# Nanobody design against a SUKH-4 family immunity protein

Target, a SUKH-4 family immunity protein from Streptomyces (possibly just one domain): MEDEKLQLIELSNVDGWVSGLEGVLFVPGDPVFNVYQPVESVETIAIGSRRMIRFGRTGVFGALLVDLGSENVVQQIQGNPEVSLVNTSISAFNSCLEVLLDRLPLDELEDEDEEDERSGRVAREIESALKEIDPQAYTDDSFWCEVRWSVATGDFTS

Starting nanobody, numbered sequentially along the chain like the target: DVQLVESGGGLVQPGGSLRLSCAASGRTSRIAVIGWFRQAPGKEREFVVAINYPGKTYDAVSLEGRFTISRDNAKNTVYLQINSLRPEDTAVYYCASARRGFFFDVYSPEEYDYWGQGTLVTVSS

Predicted starting complex, target first:
Amino acid sequence: MEDEKLQLIELSNVDGWVSGLEGVLFVPGDPVFNVYQPVESVETIAIGSRRMIRFGRTGVFGALLVDLGSENVVQQIQGNPEVSLVNTSISAFNSCLEVLLDRLPLDELEDEDEEDERSGRVAREIESALKEIDPQAYTDDSFWCEVRWSVATGDFTS
Amino acid sequence: DVQLVESGGGLVQPGGSLRLSCAASGRTSRIAVIGWFRQAPGKEREFVVAINYPGKTYDAVSLEGRFTISRDNAKNTVYLQINSLRPEDTAVYYCASARRGFFFDVYSPEEYDYWGQGTLVTVSS
Repeated sequence: MEDEKLQLIELSNVDGWVSGLEGVLFVPGDPVFNVYQPVESVETIAIGSRRMIRFGRTGVFGALLVDLGSENVVQQIQGNPEVSLVNTSISAFNSCLEVLLDRLPLDELEDEDEEDERSGRVAREIESALKEIDPQAYTDDSFWCEVRWSVATGDFTS
Repeated sequence: DVQLVESGGGLVQPGGSLRLSCAASGRTSRIAVIGWFRQAPGKEREFVVAINYPGKTYDAVSLEGRFTISRDNAKNTVYLQINSLRPEDTAVYYCASARRGFFFDVYSPEEYDYWGQGTLVTVSS
């Protein structure tokens, strides 16, 4: 993949908070095939007693953040005071994104049954790769599980 | 196309319980979300609950947890369990499905692609 196709969202100096955090990957392109969009300005925020860096928006109501203490990548849904785990590290998050980049989007097929079968197969391949990268992060109600099912139902097919 | 058929509606007494079913057929591999809505006479269609394919559920806070959604994937069927029924719950209950899930407003009826015919629940006063 060429360097000009990948962007890093820098997290090392945000609102005067200096860290050794690596950047979060983002690939510009058609938003319908991205699992998140960067915020206009990366910022620190407090969620309970924990300090986090908010770097992205996902879904209709979701924010993506990095917990500065644990270095976990987490999601917070609007109106919910709790966060849920996305990945146990930024490195794992970036690797999961690369799994998607290597396989998506899918081209539409004329035969609907063949298209649906392929979407299911690619979703299972993605699921296996995501579990290998970060098994603690992949649960039935996790961010990546929702992405995997979106692949199966054709959200990443054009 | 996806077809949705609701069943299980009827007349119940206050405080009773009822289980509605929504059977899906057709291109069911494209169903990312199934939701239940209801419409009382003279009112707008109201979100009740929804479940996505991994099993995550979404509730209407105003309904105080009396409405529970579950899914049987083997039968392509989603159930709505309604407990502690009140006269205010009298409505036509609709099942709806959506293809897209990731950037989808689960609470908005305008976002759902396919709708069932509805099943009437009447709670006697």

All structures and binding effects described here are predicted by computation, not measured in a laboratory.

## Round 1: Ala32 to Leu

Replacing Ala32 with Leu in the binder's CDR1 is predicted to be neutral. The alanine rests against the target's Thr153, whereas the longer leucine reaches its Trp149. That suits a hydrophobic side chain, but several contacts disappear elsewhere, including a hydrogen bond from binder Arg99 to the backbone of target Gly154. Gain and loss may cancel, and the starting design remains the incumbent.

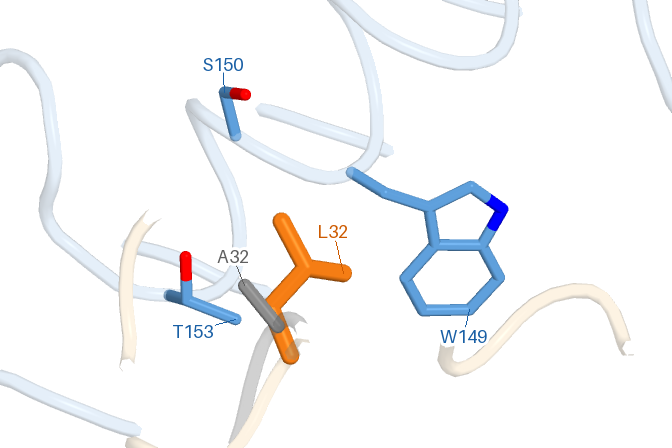
Ala32 to Leu beside target Trp149, Ser150 and Thr153, with the old side chain gray, the new one orange and target residues blue. Throughout, dashed lines are the polar contacts of just the one model drawn; the discussion ignores those that don't recur across predictions.

## Round 2: Ala32 to Ile

With Ala32 to Ile, the modelled interface deteriorates sharply, and no reliable binding arrangement emerges. Isoleucine is the same size as the tolerated leucine but branches right next to the backbone. The space by the target's Thr153 may be unable to take bulk so close in. Ala32 stays.

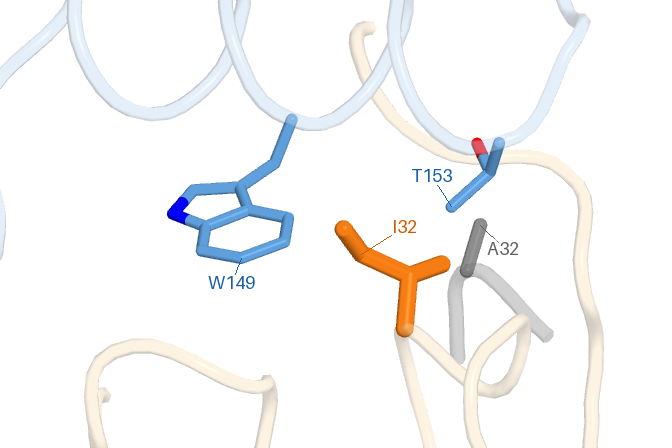
Ala32 to Ile, with target Trp149 and Thr153.

## Round 3: Arg27 to Ala

Arg27 to Ala, also in CDR1, is predicted to be strongly deleterious. The arginine forms salt bridges with Glu112, Glu115 and Asp116, an acidic patch on a target helix. Alanine has neither the reach nor the polar groups to engage them, which probably explains why the variant cannot be placed on the target with confidence. The arginine is retained.

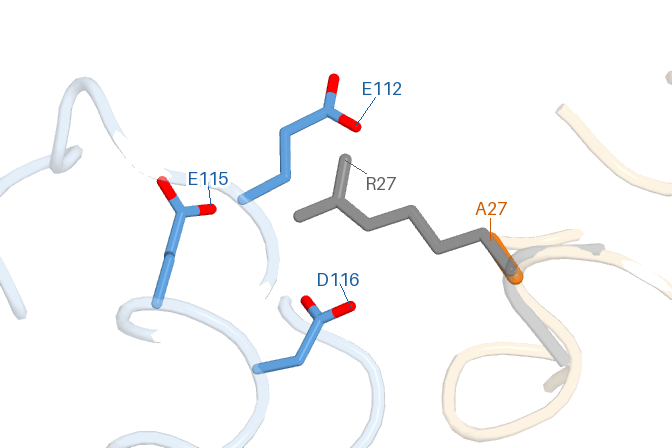
Arg27 to Ala, with the variant laid onto the earlier design's pose near target Glu112, Glu115 and Asp116.

## Round 4: Pro54 to Leu

Predicted binding is essentially unchanged by Pro54 to Leu in CDR2. The proline ring nestles against the target's helical Cys145, Glu146 and Trp149, while leucine keeps only Glu146. The narrower footprint carries no evident penalty, so the ring does not appear essential, but nothing is gained and the incumbent stands.

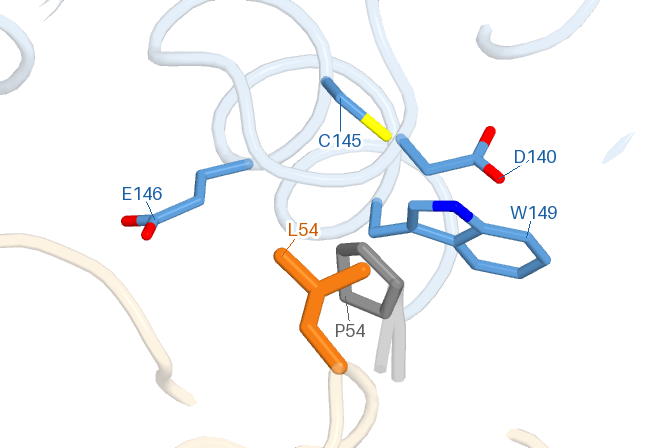
Pro54 to Leu among target Asp140, Cys145, Glu146 and Trp149.

## Round 5: Arg30 to Tyr

Changing Arg30 to Tyr in CDR1 greatly reduces predicted binding. The arginine pairs with the target's Glu115 and Asp116, and also lies against Thr153 and hydrogen-bonds to its backbone. A rigid, uncharged ring is unlikely to reproduce that combination, and the variant has no dependable modelled pose. It is dropped.

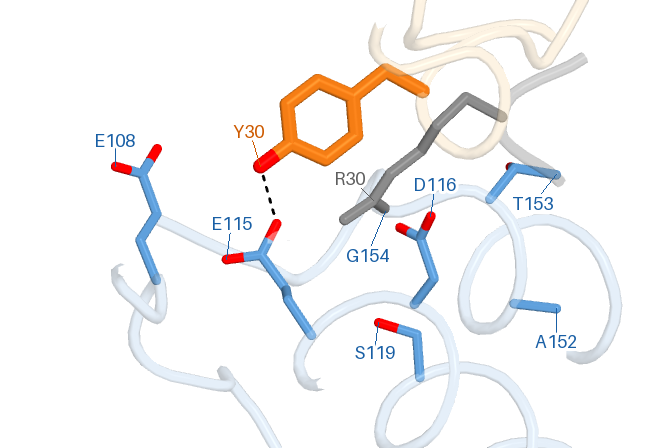
Arg30 to Tyr, with surrounding target residues including Glu115, Asp116 and Thr153.

## Round 6: Asp105 to Pro

In CDR3, Asp105 to Pro is predicted to be neutral. The aspartate only grazes the target's Val60 and Phe61, and proline makes no lasting contact. Nearby, the backbone of binder Phe102 gains a hydrogen bond to target Ser150 and binder Phe103 meets target Phe143, but binder Gly101 loses its backbone hydrogen bond to target Asp155. The loop seems to trade contacts evenly, so Asp105 stays.

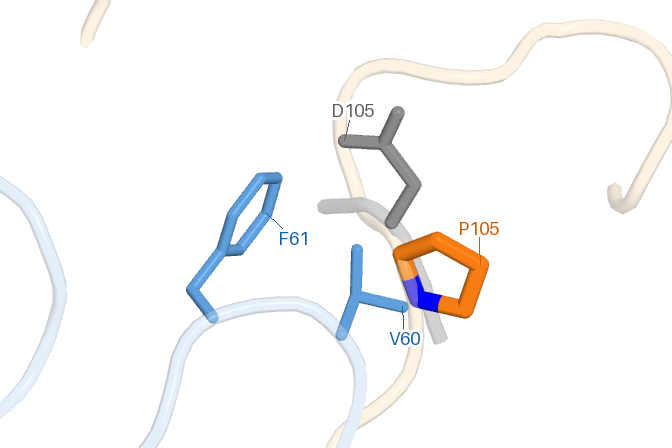
Asp105 to Pro next to target Val60 and Phe61.

## Round 7: Arg27 to His

Arg27 to His leaves predicted binding about where it was. Histidine gives up the arginine's salt bridges but still touches the target's Glu112 and hydrogen-bonds to it. Among other shifts, binder Arg99 picks up a salt bridge to target Glu115. Set against the alanine result, this suggests that position 27 needs to engage the acidic patch but can do so without a full charge. The incumbent is kept.

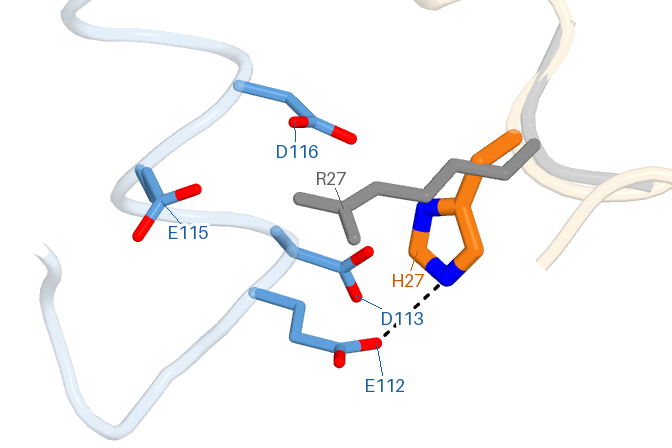
Arg27 to His facing target Glu112, Asp113, Glu115 and Asp116.

## Round 8: Asp105 to Lys

The modelled interface deteriorates with Asp105 to Lys. The lysine finds no stable partner, and the whole binder shifts. Its Arg27 loses the salt bridges to target Glu115 and Asp116, although its Arg30 gains one to Glu112. Since proline was tolerated, the likelier problem is the lysine's charge or length, not the missing aspartate. The replacement is discarded.

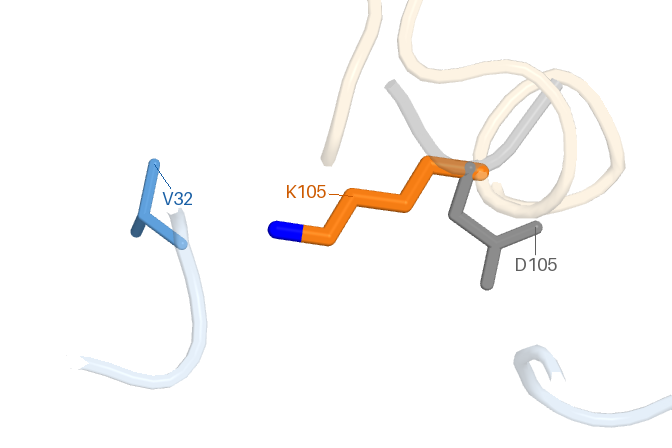
Asp105 to Lys, with the old binder laid onto the new pose and target Val32 drawn.

## Round 9: Ala32 to Trp

A large drop in predicted binding follows Ala32 to Trp. Where alanine fits against the target's Thr153, the bulky indole leaves the binder without a credible placement. The site apparently admits leucine, which can bend toward the target's Trp149, but not a broad, rigid ring. Alanine remains.

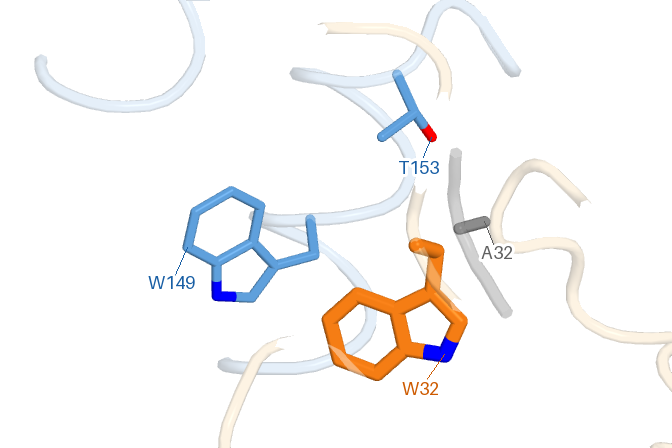
Ala32 to Trp, with target Trp149 and Thr153.

## Round 10: Arg100 to Lys

Arg100 to Lys in CDR3 is predicted to be beneficial. The arginine lies against Asp155, in a target loop, and forms a salt bridge with it, while the lysine only brushes that residue. The contacts do not explain the gain, though they suggest this salt bridge is dispensable. The Lys100 variant becomes the incumbent.

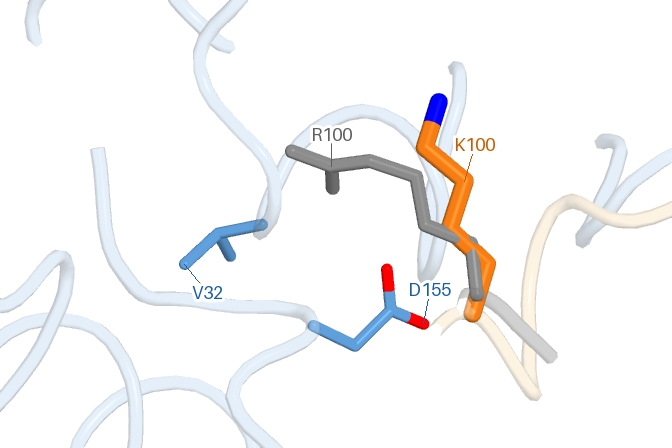
Arg100 to Lys, with target Val32 and Asp155.

## Round 11: Ile31 to Leu

Predicted binding is reduced when Ile31 in CDR1 becomes Leu. Both side chains make only glancing contact with the target's Thr153, and the variant even gains a salt bridge from binder Lys56 to target Glu146. The cause is not visible in these contacts; perhaps isoleucine helps shape the loop that carries Arg30. Ile31 is kept.

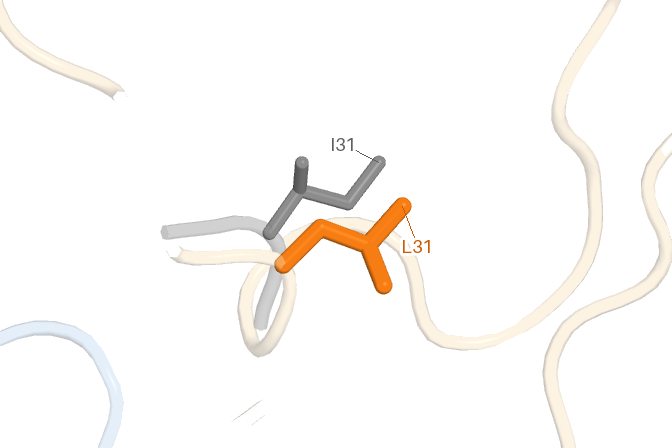
Ile31 to Leu, with no target residue close enough to be drawn.

## Round 12: Thr28 to Ile

Thr28 to Ile has no appreciable effect on the modelled interface. Although this CDR1 position directly follows Arg27, neither side chain is in sustained contact with the target. Swapping a hydroxyl for more hydrocarbon probably matters little without a partner, and the incumbent carries on.

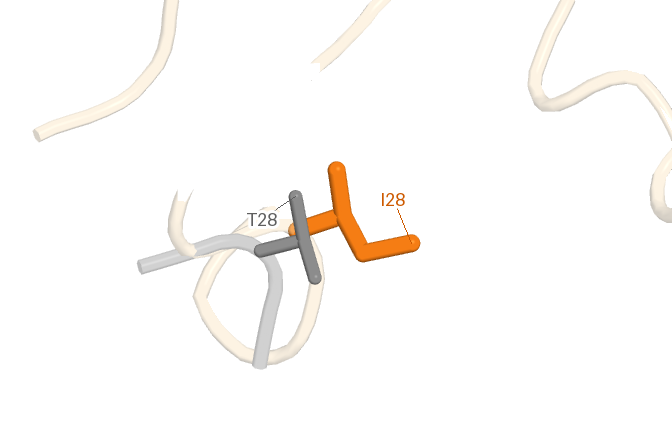
Arg27's neighbor Thr28 replaced by Ile, with no target residue near enough to appear.

## Round 13: Arg30 to Lys

Arg30 to Lys is predicted to be severely deleterious. Lysine preserves the salt bridges to the target's Glu115 and Asp116 and hydrogen-bonds to the backbone of Thr153. Elsewhere, binder Lys56 pairs with target Glu146 and binder Phe102 leaves target Asn34. These modest changes do not account for so large a loss. Given the tyrosine result too, the site may need arginine's flat guanidinium group, which can donate hydrogen bonds in several directions. Arg30 stays.

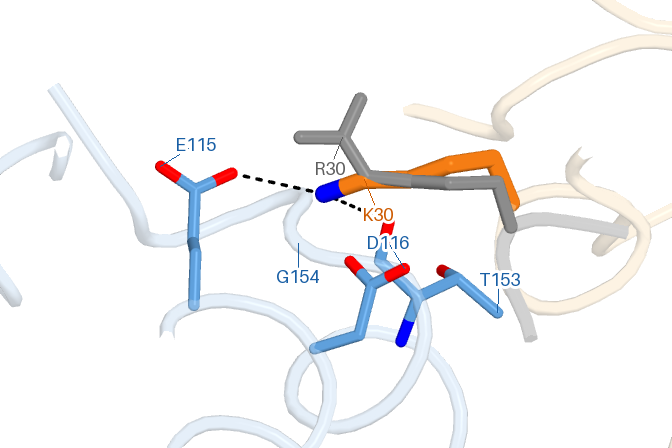
Arg30 to Lys among target Glu115, Asp116, Thr153 and Gly154.

## Round 14: Tyr53 to Val

The CDR2 replacement Tyr53 to Val is predicted to be neutral. Valine leans on the target's Trp149 just as tyrosine does, and the neighboring binder Pro54 gains contact with target Cys145. An aromatic ring therefore seems unnecessary for covering the tryptophan. The incumbent does not change.

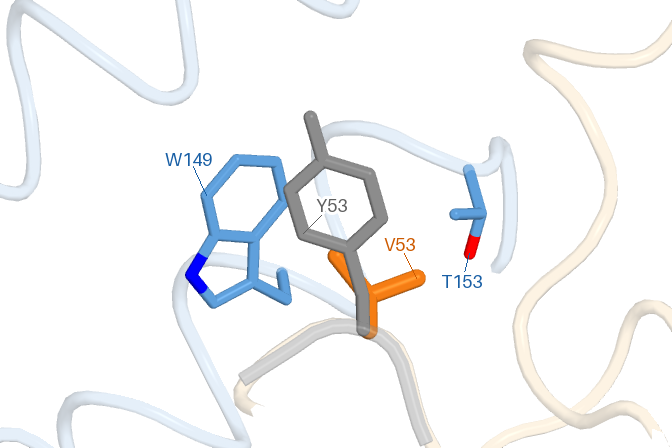
Tyr53 to Val beside target Trp149 and Thr153.

## Round 15: Lys56 to Arg

The modelled interface improves with Lys56 to Arg in CDR2. The incumbent's lysine hardly reaches the target's Glu146, whereas arginine forms a salt bridge with it, and binder Phe102 loses contact with target Asn34. Arginine's extra length and paired hydrogen-bond donors plausibly suit this carboxylate. A bridge here is no guarantee, since Lys56 made one in the poorer variants of rounds 11 and 13. Arg56 joins Lys100 in the new incumbent.

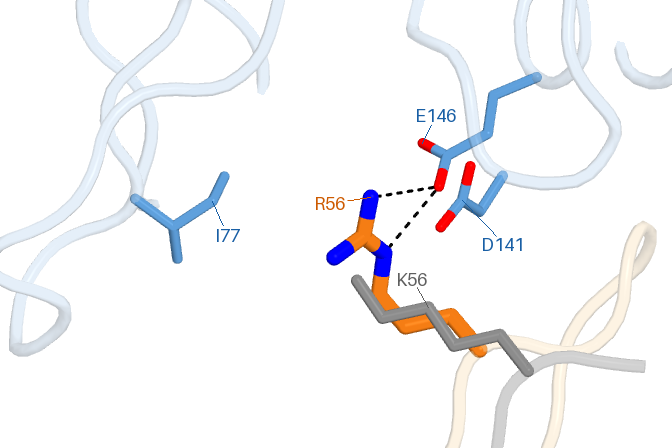
Lys56 to Arg, with target Ile77, Asp141 and Glu146.

## Round 16: Tyr53 to Arg

Predicted binding is improved by Tyr53 to Arg. Like tyrosine and valine, arginine lies against the target's Trp149. Meanwhile, binder Phe102 loses contact with target Glu146, and binder Phe103 with target Gln37. No new contact accounts for the gain, but arginine could add a cation–π interaction with the indole, or a general attraction to this acidic target, that neither uncharged residue offers. The replacement is carried forward.

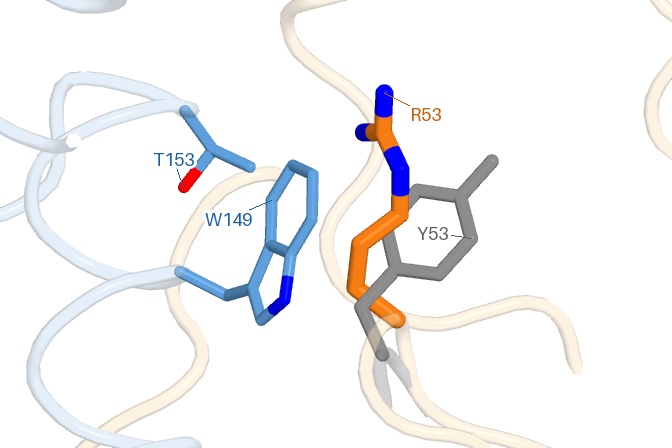
Tyr53 to Arg beside target Trp149 and Thr153.

## The resulting design

The best design combines Arg100 to Lys, Lys56 to Arg and Tyr53 to Arg. Its interface is modelled with confidence, and its predicted binding is much improved over the start.

Final sequence: DVQLVESGGGLVQPGGSLRLSCAASGRTSRIAVIGWFRQAPGKEREFVVAINRPGRTYDAVSLEGRFTISRDNAKNTVYLQINSLRPEDTAVYYCASARKGFFFDVYSPEEYDYWGQGTLVTVSS

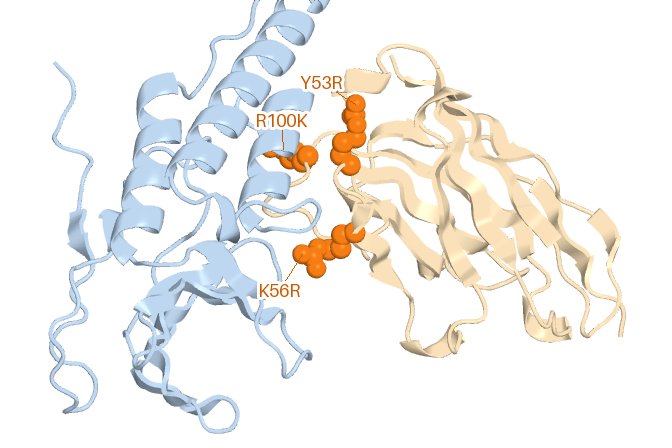
The whole final complex, with the target pale blue, the binder pale orange and side chains that differ from the start as orange spheres.

## What this target wants from a binder

The predictions favor arginines facing the target's acidic helical patch from Glu112 to Asp116. Binder position 30 is the most demanding, accepting neither lysine nor tyrosine. Position 27 needs a side chain that can reach and bond to the patch, with histidine serving about as well as arginine. In the final model, binder Arg99 also pairs with target Glu115.

Along the target helix bearing Glu146, Trp149 and Thr153, the predictions favor binder Arg56 at the glutamate, Arg53 over the tryptophan and a small Ala32 at the threonine. Pro54 fits this surface but can give way to leucine.

CDR3 supplies much of the hydrophobic contact. Its Phe102 meets the target's Val35, Phe143 and Val147, its Phe103 meets Val35, Thr58 and Gly59, and its Tyr107 meets Phe61. These aromatics were never replaced, so their importance is inferred from the model alone. Beside the target's Asp155, lysine is preferred to arginine at binder position 100.

The predictions argue against isoleucine or tryptophan at binder position 32, alanine at 27, leucine at 31 and lysine at 105. They also show that positive charge is not uniformly helpful against this acidic target: it has to be well placed, and lysine and arginine are not interchangeable.